Q: The target is the dehydratase FabZ from Pseudothermotoga lettingae: MNIDEIKQILPHRFPMLLVDRIVEKSEDHAKAIKNVTASEIFFLGHFPAYPIYPGVLIIEGLAQTAGLMLLNRGESVIPVFAGIDNARFKSEVRPGDVLEYEVWLKERKLGMAKVEAIAKVQGKIVATATLLVGVRKNEK

The starting minibinder is: GFDVSITIAYLFLSGGRFILLPFDKGKSADEMKNKWKSILRENNFSEDDLKEIEEYFDYLKEIGYDEFLDFLSN

Modelled complex:
Amino acid sequence: MNIDEIKQILPHRFPMLLVDRIVEKSEDHAKAIKNVTASEIFFLGHFPAYPIYPGVLIIEGLAQTAGLMLLNRGESVIPVFAGIDNARFKSEVRPGDVLEYEVWLKERKLGMAKVEAIAKVQGKIVATATLLVGVRKNEK
Amino acid sequence: GFDVSITIAYLFLSGGRFILLPFDKGKSADEMKNKWKSILRENNFSEDDLKEIEEYFDYLKEIGYDEFLDFLSN
């Protein structure tokens, strides 16, 4: 699933679209890629002398990957990030790194999905989290 | 920092800024909403941002706020 197909599912646009490609997608699993380039707008402020991809944007990218797992083209709803449990950040992510996002659907309740999420760089875990992702009407 | 842990929170993103807003199980939905709005005001977030928090808590109350917190934390 390329960026044009992703944009037909997610409402996010530059600079808040934080998933470049879906590698795998099923009803209960997804894998995604985010290329961390030297030209990311966030490095203007984080940090000018030593660019580091912000940990919270890794979490947002994982939430967007979960939204892509849960949603299909042409749905009139948008994914809503509803909460975090037990997020851990293990290593810096820097310009030139390729983030690999992987998410698994664990439980559905209250119209929300509980998702386990892992981010890796070159096969090594850089972040983990449990997320709740829901949906709301696309009225914004 | 690395090797940092975050529990039971909401990530609010707006205008290239972010803030982590904690849930407190000892508070009602309205008490929690008012606490988050106060935090956003103290950090110079906009009235549109406060409106987003209002809408989020309206949604949580619609689905059952206490049941939502139990689901998030278990």

A: Every structure and binding effect discussed here is computed, not measured.

Q: Does the binder variant with Q in place of I8 and F in place of Y59 (I8Q, Y59F) bind more tightly or more loosely than the start?

A: More tightly, by prediction, so it becomes the reference, the best design so far. The start has no reliable pose, whereas Q8, on the binder's first strand, now packs against and hydrogen-bonds to target D85. F59, on its second helix, makes no lasting contact. Neither substitution can be credited alone.

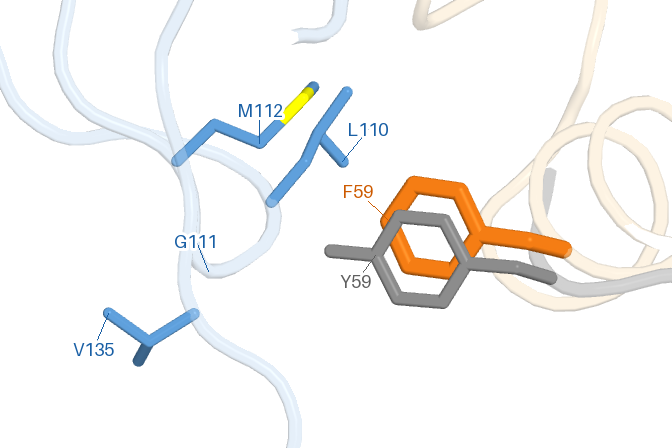
Y59F near target L110, M112 and V135, with the old side chain gray, the new one orange and target residues blue. Only one of the repeated predictions is pictured each time, with dashes for its possible hydrogen bonds; some don't hold up in repeat predictions, and the text doesn't count them.

Q: Would F18V, I63F and F71E leave binding unaffected?

A: No, predicted binding drops sharply, and the pose becomes uncertain. In the reference, second-strand F18 touches target V56, second-helix I63 touches target M112, and third-helix F71 lies against target E107, K109, M112, K114 and L132. Glutamate probably replaces that broad ring poorly, though three positions change together.

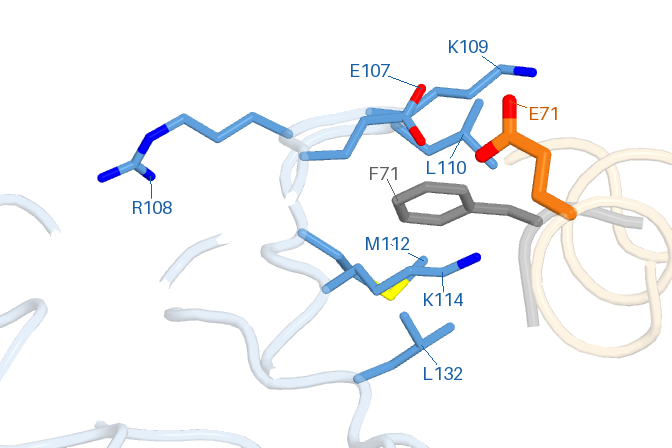
F71E, overlaid on the reference pose, near target E107, M112 and L132.

Q: Does Q8I with Y56V weaken or strengthen the association?

A: It weakens the modelled association, leaving no dependable pose. Isoleucine cannot make Q8's side-chain hydrogen bond to target D85, nor valine the one from second-helix Y56 to the backbone of target A82. Either loss could matter.

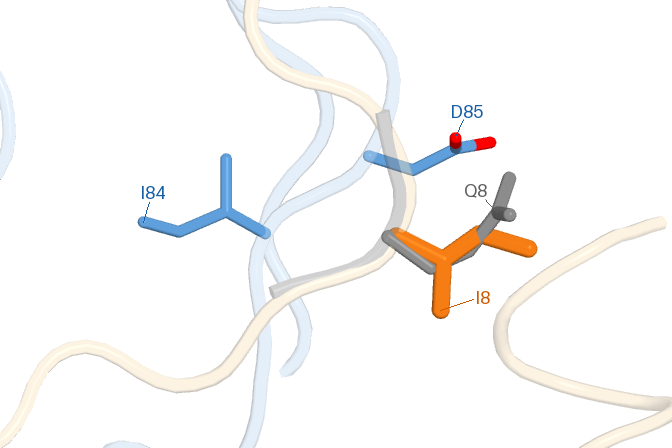
Q8I beside target I84 and D85.

Q: Does Y56L with F71Y improve binding?

A: No, predicted binding worsens, and the binder's placement is unclear. Leucine also lacks the hydroxyl for bonding to target A82, while F71Y adds one near the nonpolar target M112 and L132, where it may fit poorly.

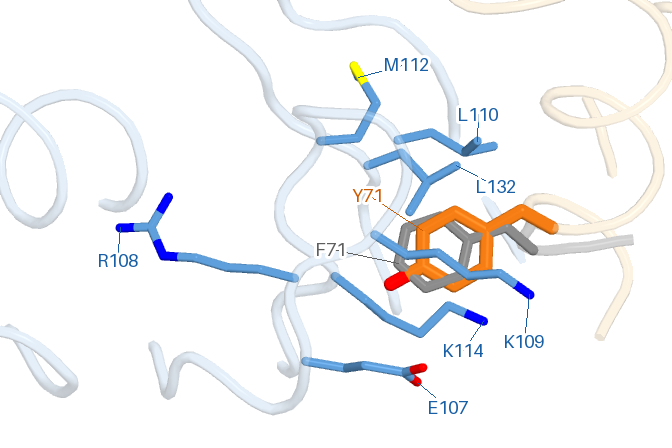
F71Y near target M112, K114 and L132.

Q: Is L13F with L20G an upgrade over the reference?

A: No, it's a predicted downgrade, without a settled pose. First-strand L13 normally rests against target M16 and E60, and second-strand L20 against target V56. Phenylalanine may crowd its site, while glycine removes a side chain and may loosen the strand.

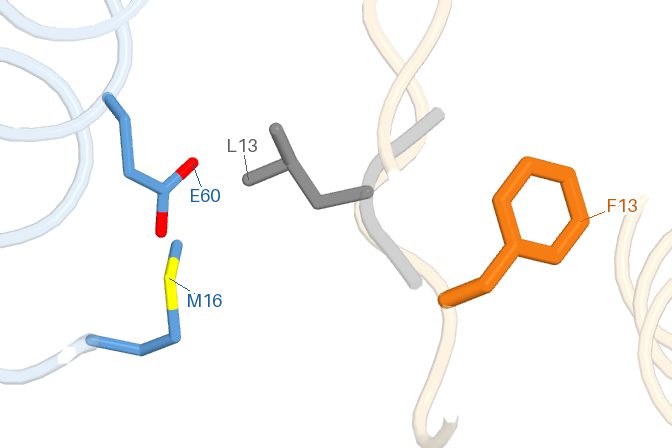
L13F, overlaid on the reference pose, beside target M16 and E60.

Q: Is the variant with I6L and F71D a tighter or a looser binder?

A: Far looser, as modelled, with no trustworthy pose. In the reference, first-strand I6 pairs its backbone with target N86 and A87 and touches target A87 and F89. Leucine favors strands less than isoleucine does, and a short, charged aspartate probably cannot reproduce F71's packing.

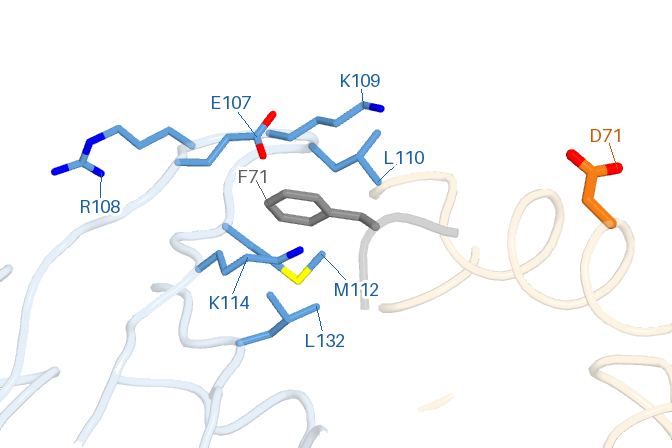
F71D, overlaid on the reference pose, near target E107, K114 and L132.

Q: Is it true that S5E with L13Q would leave binding unchanged?

A: No, predicted binding rises, making this the reference. On the first strand, S5 only grazes target A87 and R88, but E5 lies against that arginine and forms a salt bridge, a plausible source of the gain. Q13 keeps contact with target M16 but not E60, and binder F18 gains contacts with target M16 and L57.

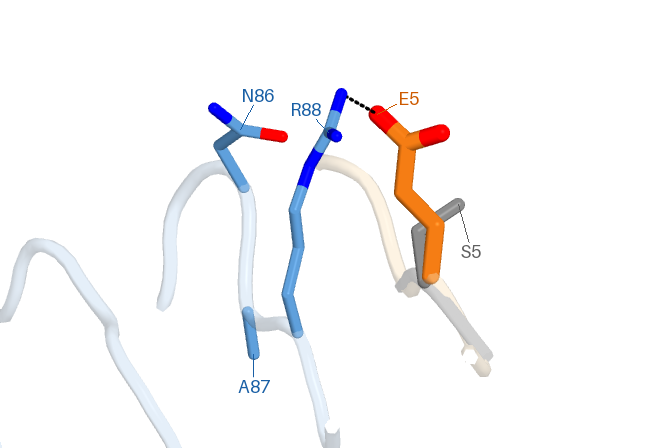
S5E beside target N86, A87 and R88.

Q: Do V4I, G16M and W36F weaken or strengthen the association?

A: They strengthen it in the prediction, and all are carried forward. The binder's loop G16 has no stable contact, whereas methionine there reaches target P15, I41 and F42. Covering that hydrophobic patch may explain the gain, since first-strand I4 simply keeps the backbone bond to target F89, and first-helix position 36 makes no steady contact either way. Elsewhere, binder I63 and E67 pick up target M112 and L110, while binder Y10 and Q13 lose target F81 and M16, respectively.

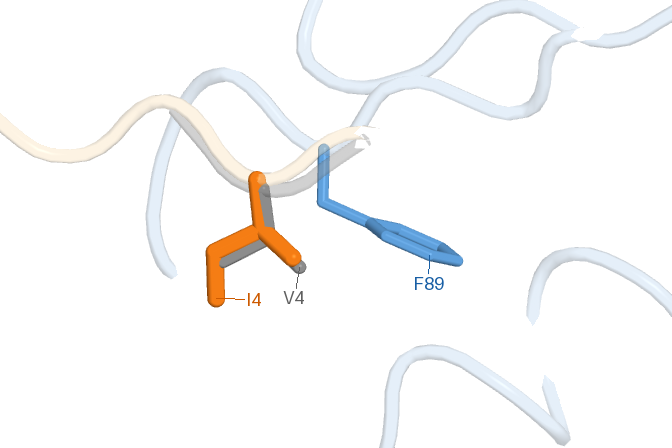
V4I beside target F89.

Q: Does G15L with F59Q improve binding?

A: No, computed binding is much worse, with no reliable pose. The binder's loop G15 only brushes target M16, and F59 only brushes target M112, so contacts explain little. Perhaps the loop needs glycine's flexibility, or the fold needs a ring at 59.

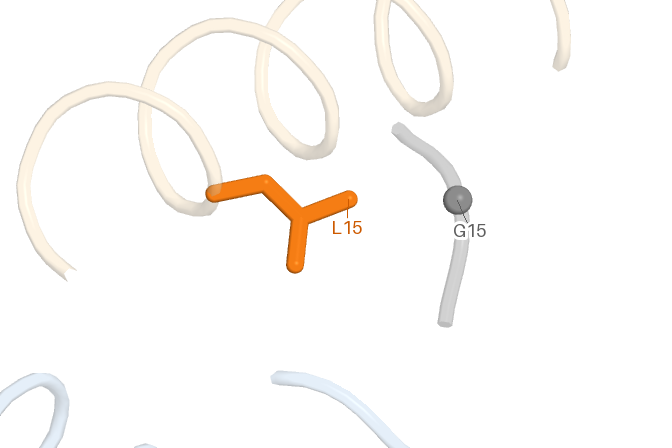
G15L, overlaid on the reference pose, with no target residue close enough to show.

Q: Is F2L with E5Y an upgrade?

A: No, a predicted downgrade. The binder's loop F2 lies against target F89, K90 and S91, while the smaller leucine hardly reaches the first two. Y5 touches target N86 and R88 and hydrogen-bonds to the former, but gives up the salt bridge. The new contacts apparently don't offset the combined losses.

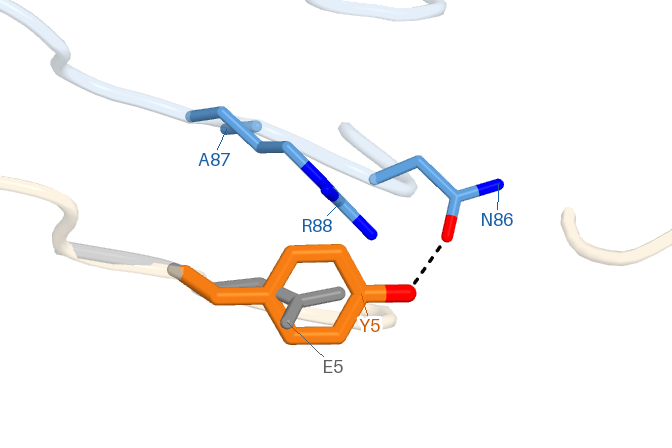
E5Y beside target N86, A87 and R88.

Q: Do M16Q and F18P make the binder tighter or looser?

A: Far looser, by prediction. Binder Q16 leaves the hydrophobic patch and just skims target M16. P18 retains target V56 and L57 but loses target M16 and E60, and proline, lacking a backbone NH, may disrupt the strand. Binder L11 gains target E60, while binder Y10 loses target A82.

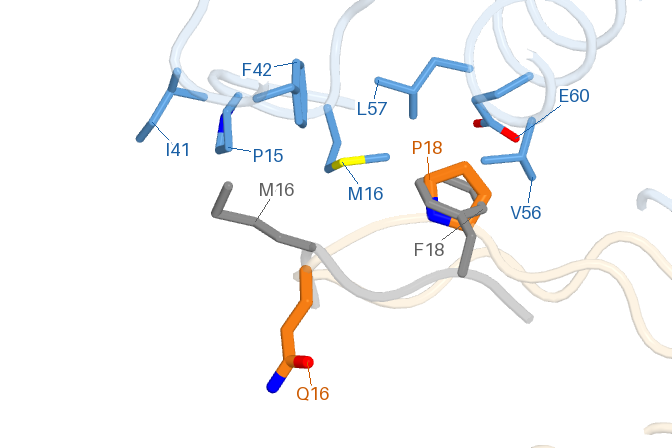
F18P and M16Q near target P15, M16, I41, F42, V56 and L57.

Q: Would G15W with S73L leave binding unaffected?

A: No, expected binding falls steeply, and the pose is unresolved. G15 and third-helix S73 make only glancing contact with target M16 and D85, respectively, which hardly explains it. Both variants replacing G15 fare badly, suggesting that the loop dislikes bulk there, though neither isolates that substitution.

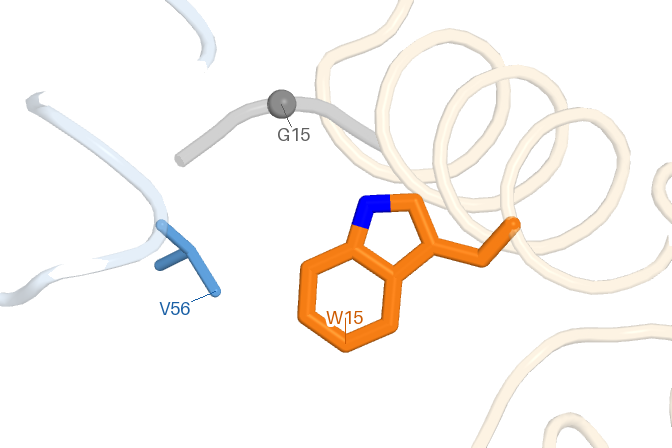
G15W, overlaid on the reference pose, near target V56.

Q: Does I6Y with M16Y weaken or strengthen the association?

A: It weakens the predicted association. Y6 loses the backbone pairing with target N86 and A87 and the packing against target F89. Y16 touches target P15 and M16 but misses I41 and F42, so flexible methionine may follow that patch better than a rigid ring.

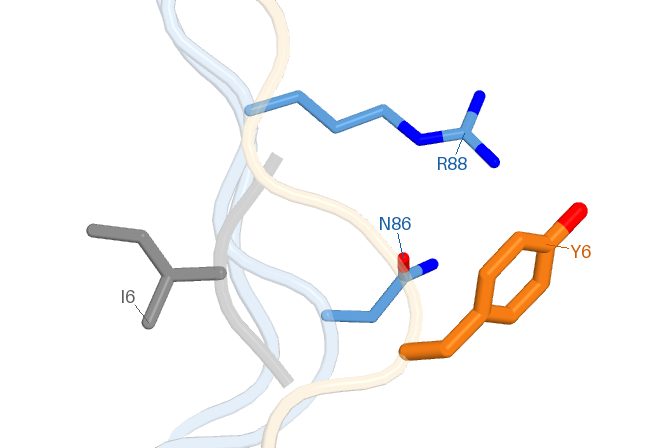
I6Y near target N86 and R88, with the old binder overlaid on the new pose.

Q: Do I6T, F68L and F71E improve binding?

A: No, they make modelled binding far worse, with no clear placement. Threonine offers target F89 less nonpolar surface than I6 does. The third helix loses both F71 and F68, which rests on target A82, M112 and L132, so the loss of aromatic packing probably contributes.

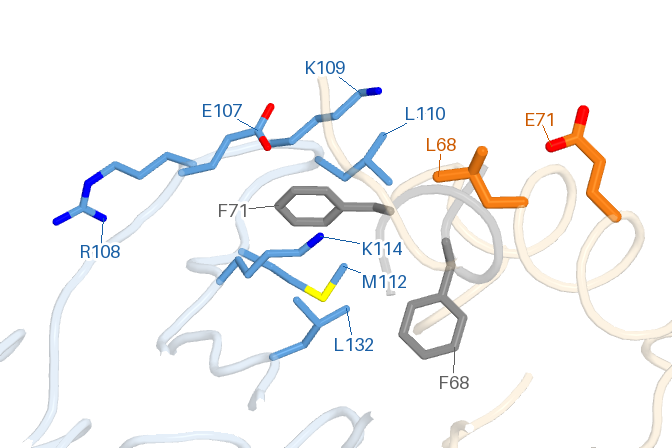
F71E and F68L, overlaid on the reference pose, near target M112, K114 and L132.

Q: Is D3E with E5M an upgrade?

A: No, it's a predicted sideways move, and the reference stays. In the binder's opening loop, E3 keeps D3's salt bridge to target R88 and adds packing against it. M5 still touches that arginine, without a salt bridge. One acidic partner may suffice here.

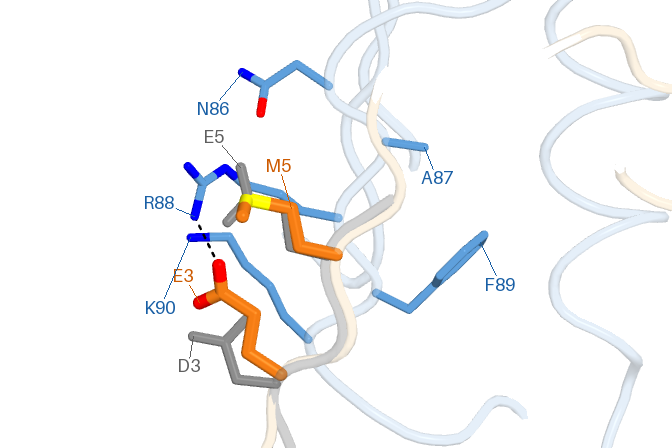
E5M and D3E near target N86, R88 and K90.

Q: Is the variant with A9T and I63F tighter or looser than the reference?

A: Tighter, as computed, and it becomes the reference. First-strand T9 keeps the backbone bond to target I84, and threonine generally suits strands. F63 extends isoleucine's contact with target M112 to K109 and L110. Binder Q8 trades its side-chain bond and packing with target D85 for backbone bonds involving target I84 and D85. Binder L11 gains target I84, while binder Y10 loses target A82. I63F also appears in the much weaker variant with F18V and F71E, which suggests those companions cause that drop.

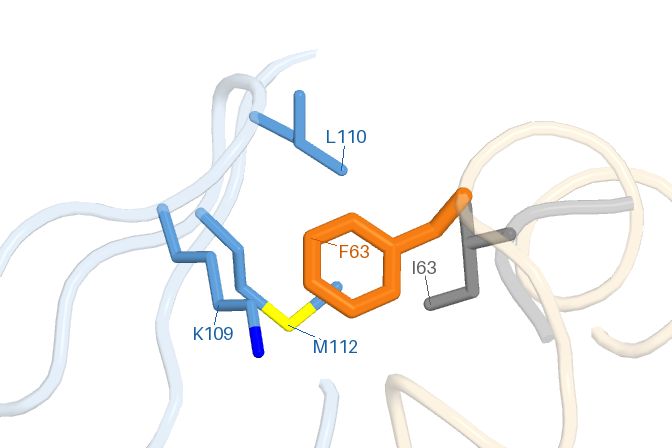
I63F beside target K109, L110 and M112.

Q: Would D3E with I4Y leave binding as it is?

A: Yes, predicted binding is essentially unaffected, and neither is kept. D3 now forms salt bridges with target R88 and K90, whereas E3 engages only the lysine. Y4 retains the backbone bond to target F89 and adds packing against it. The changes may cancel, or each may matter little.

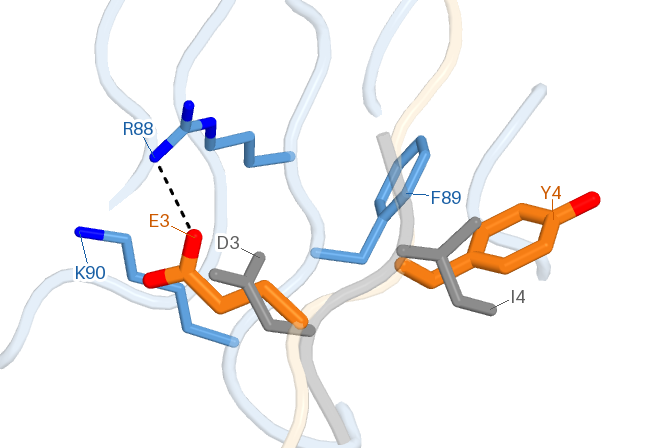
I4Y and D3E beside target R88, F89 and K90.

Q: Does E5L with Y56Q weaken or strengthen the association?

A: It greatly weakens the predicted association, leaving no credible pose. Leucine cannot form E5's salt bridge to target R88, and glutamine may not reproduce Y56's packing and hydrogen bond at target A82. Since E5M is tolerated alongside D3E, suspicion leans toward Y56Q, without proof.

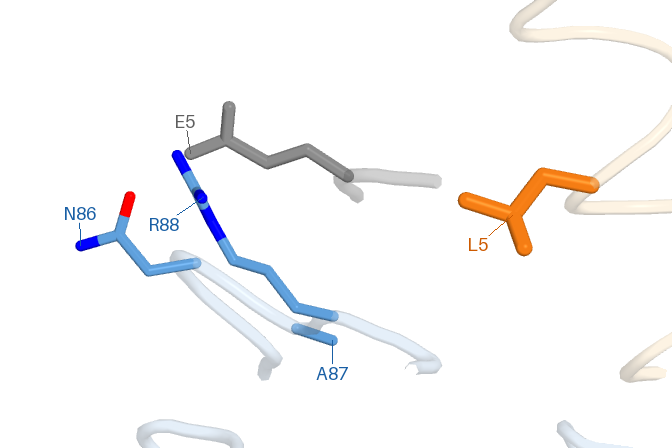
E5L, overlaid on the reference pose, near target N86, A87 and R88.

Q: Which design is best overall?

A: The one carrying V4I, S5E, I8Q, A9T, L13Q, G16M, W36F, Y59F and I63F. It is predicted to bind far better than the start, with a confidently modelled interface.

Its sequence is: GFDIEITQTYLFQSGMRFILLPFDKGKSADEMKNKFKSILRENNFSEDDLKEIEEYFDFLKEFGYDEFLDFLSN

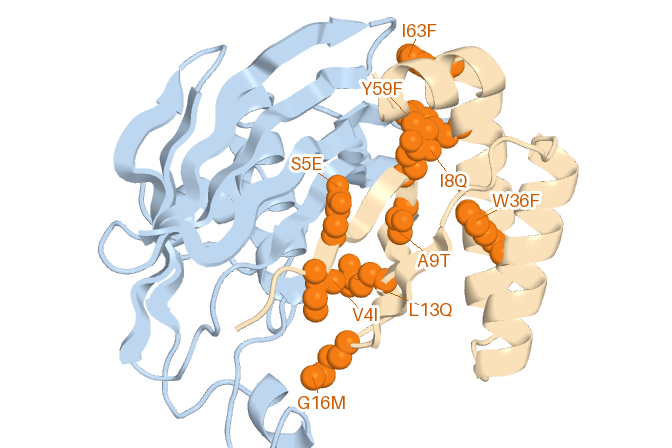
The final complex, with the target pale blue, the binder pale orange and side chains that differ from the start as orange spheres.

Q: What does this target want from a binder?

A: The predictions favor a strand whose backbone pairs with the target from I84 to F89, through binder I4, I6, Q8 and T9. Isoleucine appears to suit position 6, and acidic side chains at 3 and 5 complement target R88 and K90.

They also favor hydrophobic coverage: methionine at binder position 16 for target P15, I41 and F42, and phenylalanine at 18 for target M16, V56 and L57. Binder F59, F63, F68 and F71 gather around target M112, while binder Y56 supplies a hydrogen bond to the backbone of target A82.

Because substitutions come in groups, individual preferences remain inferences. The predictions argue against acids at binder position 71, bulk at 15, proline at 18, polar replacements at 16, and giving up I6 or Y56.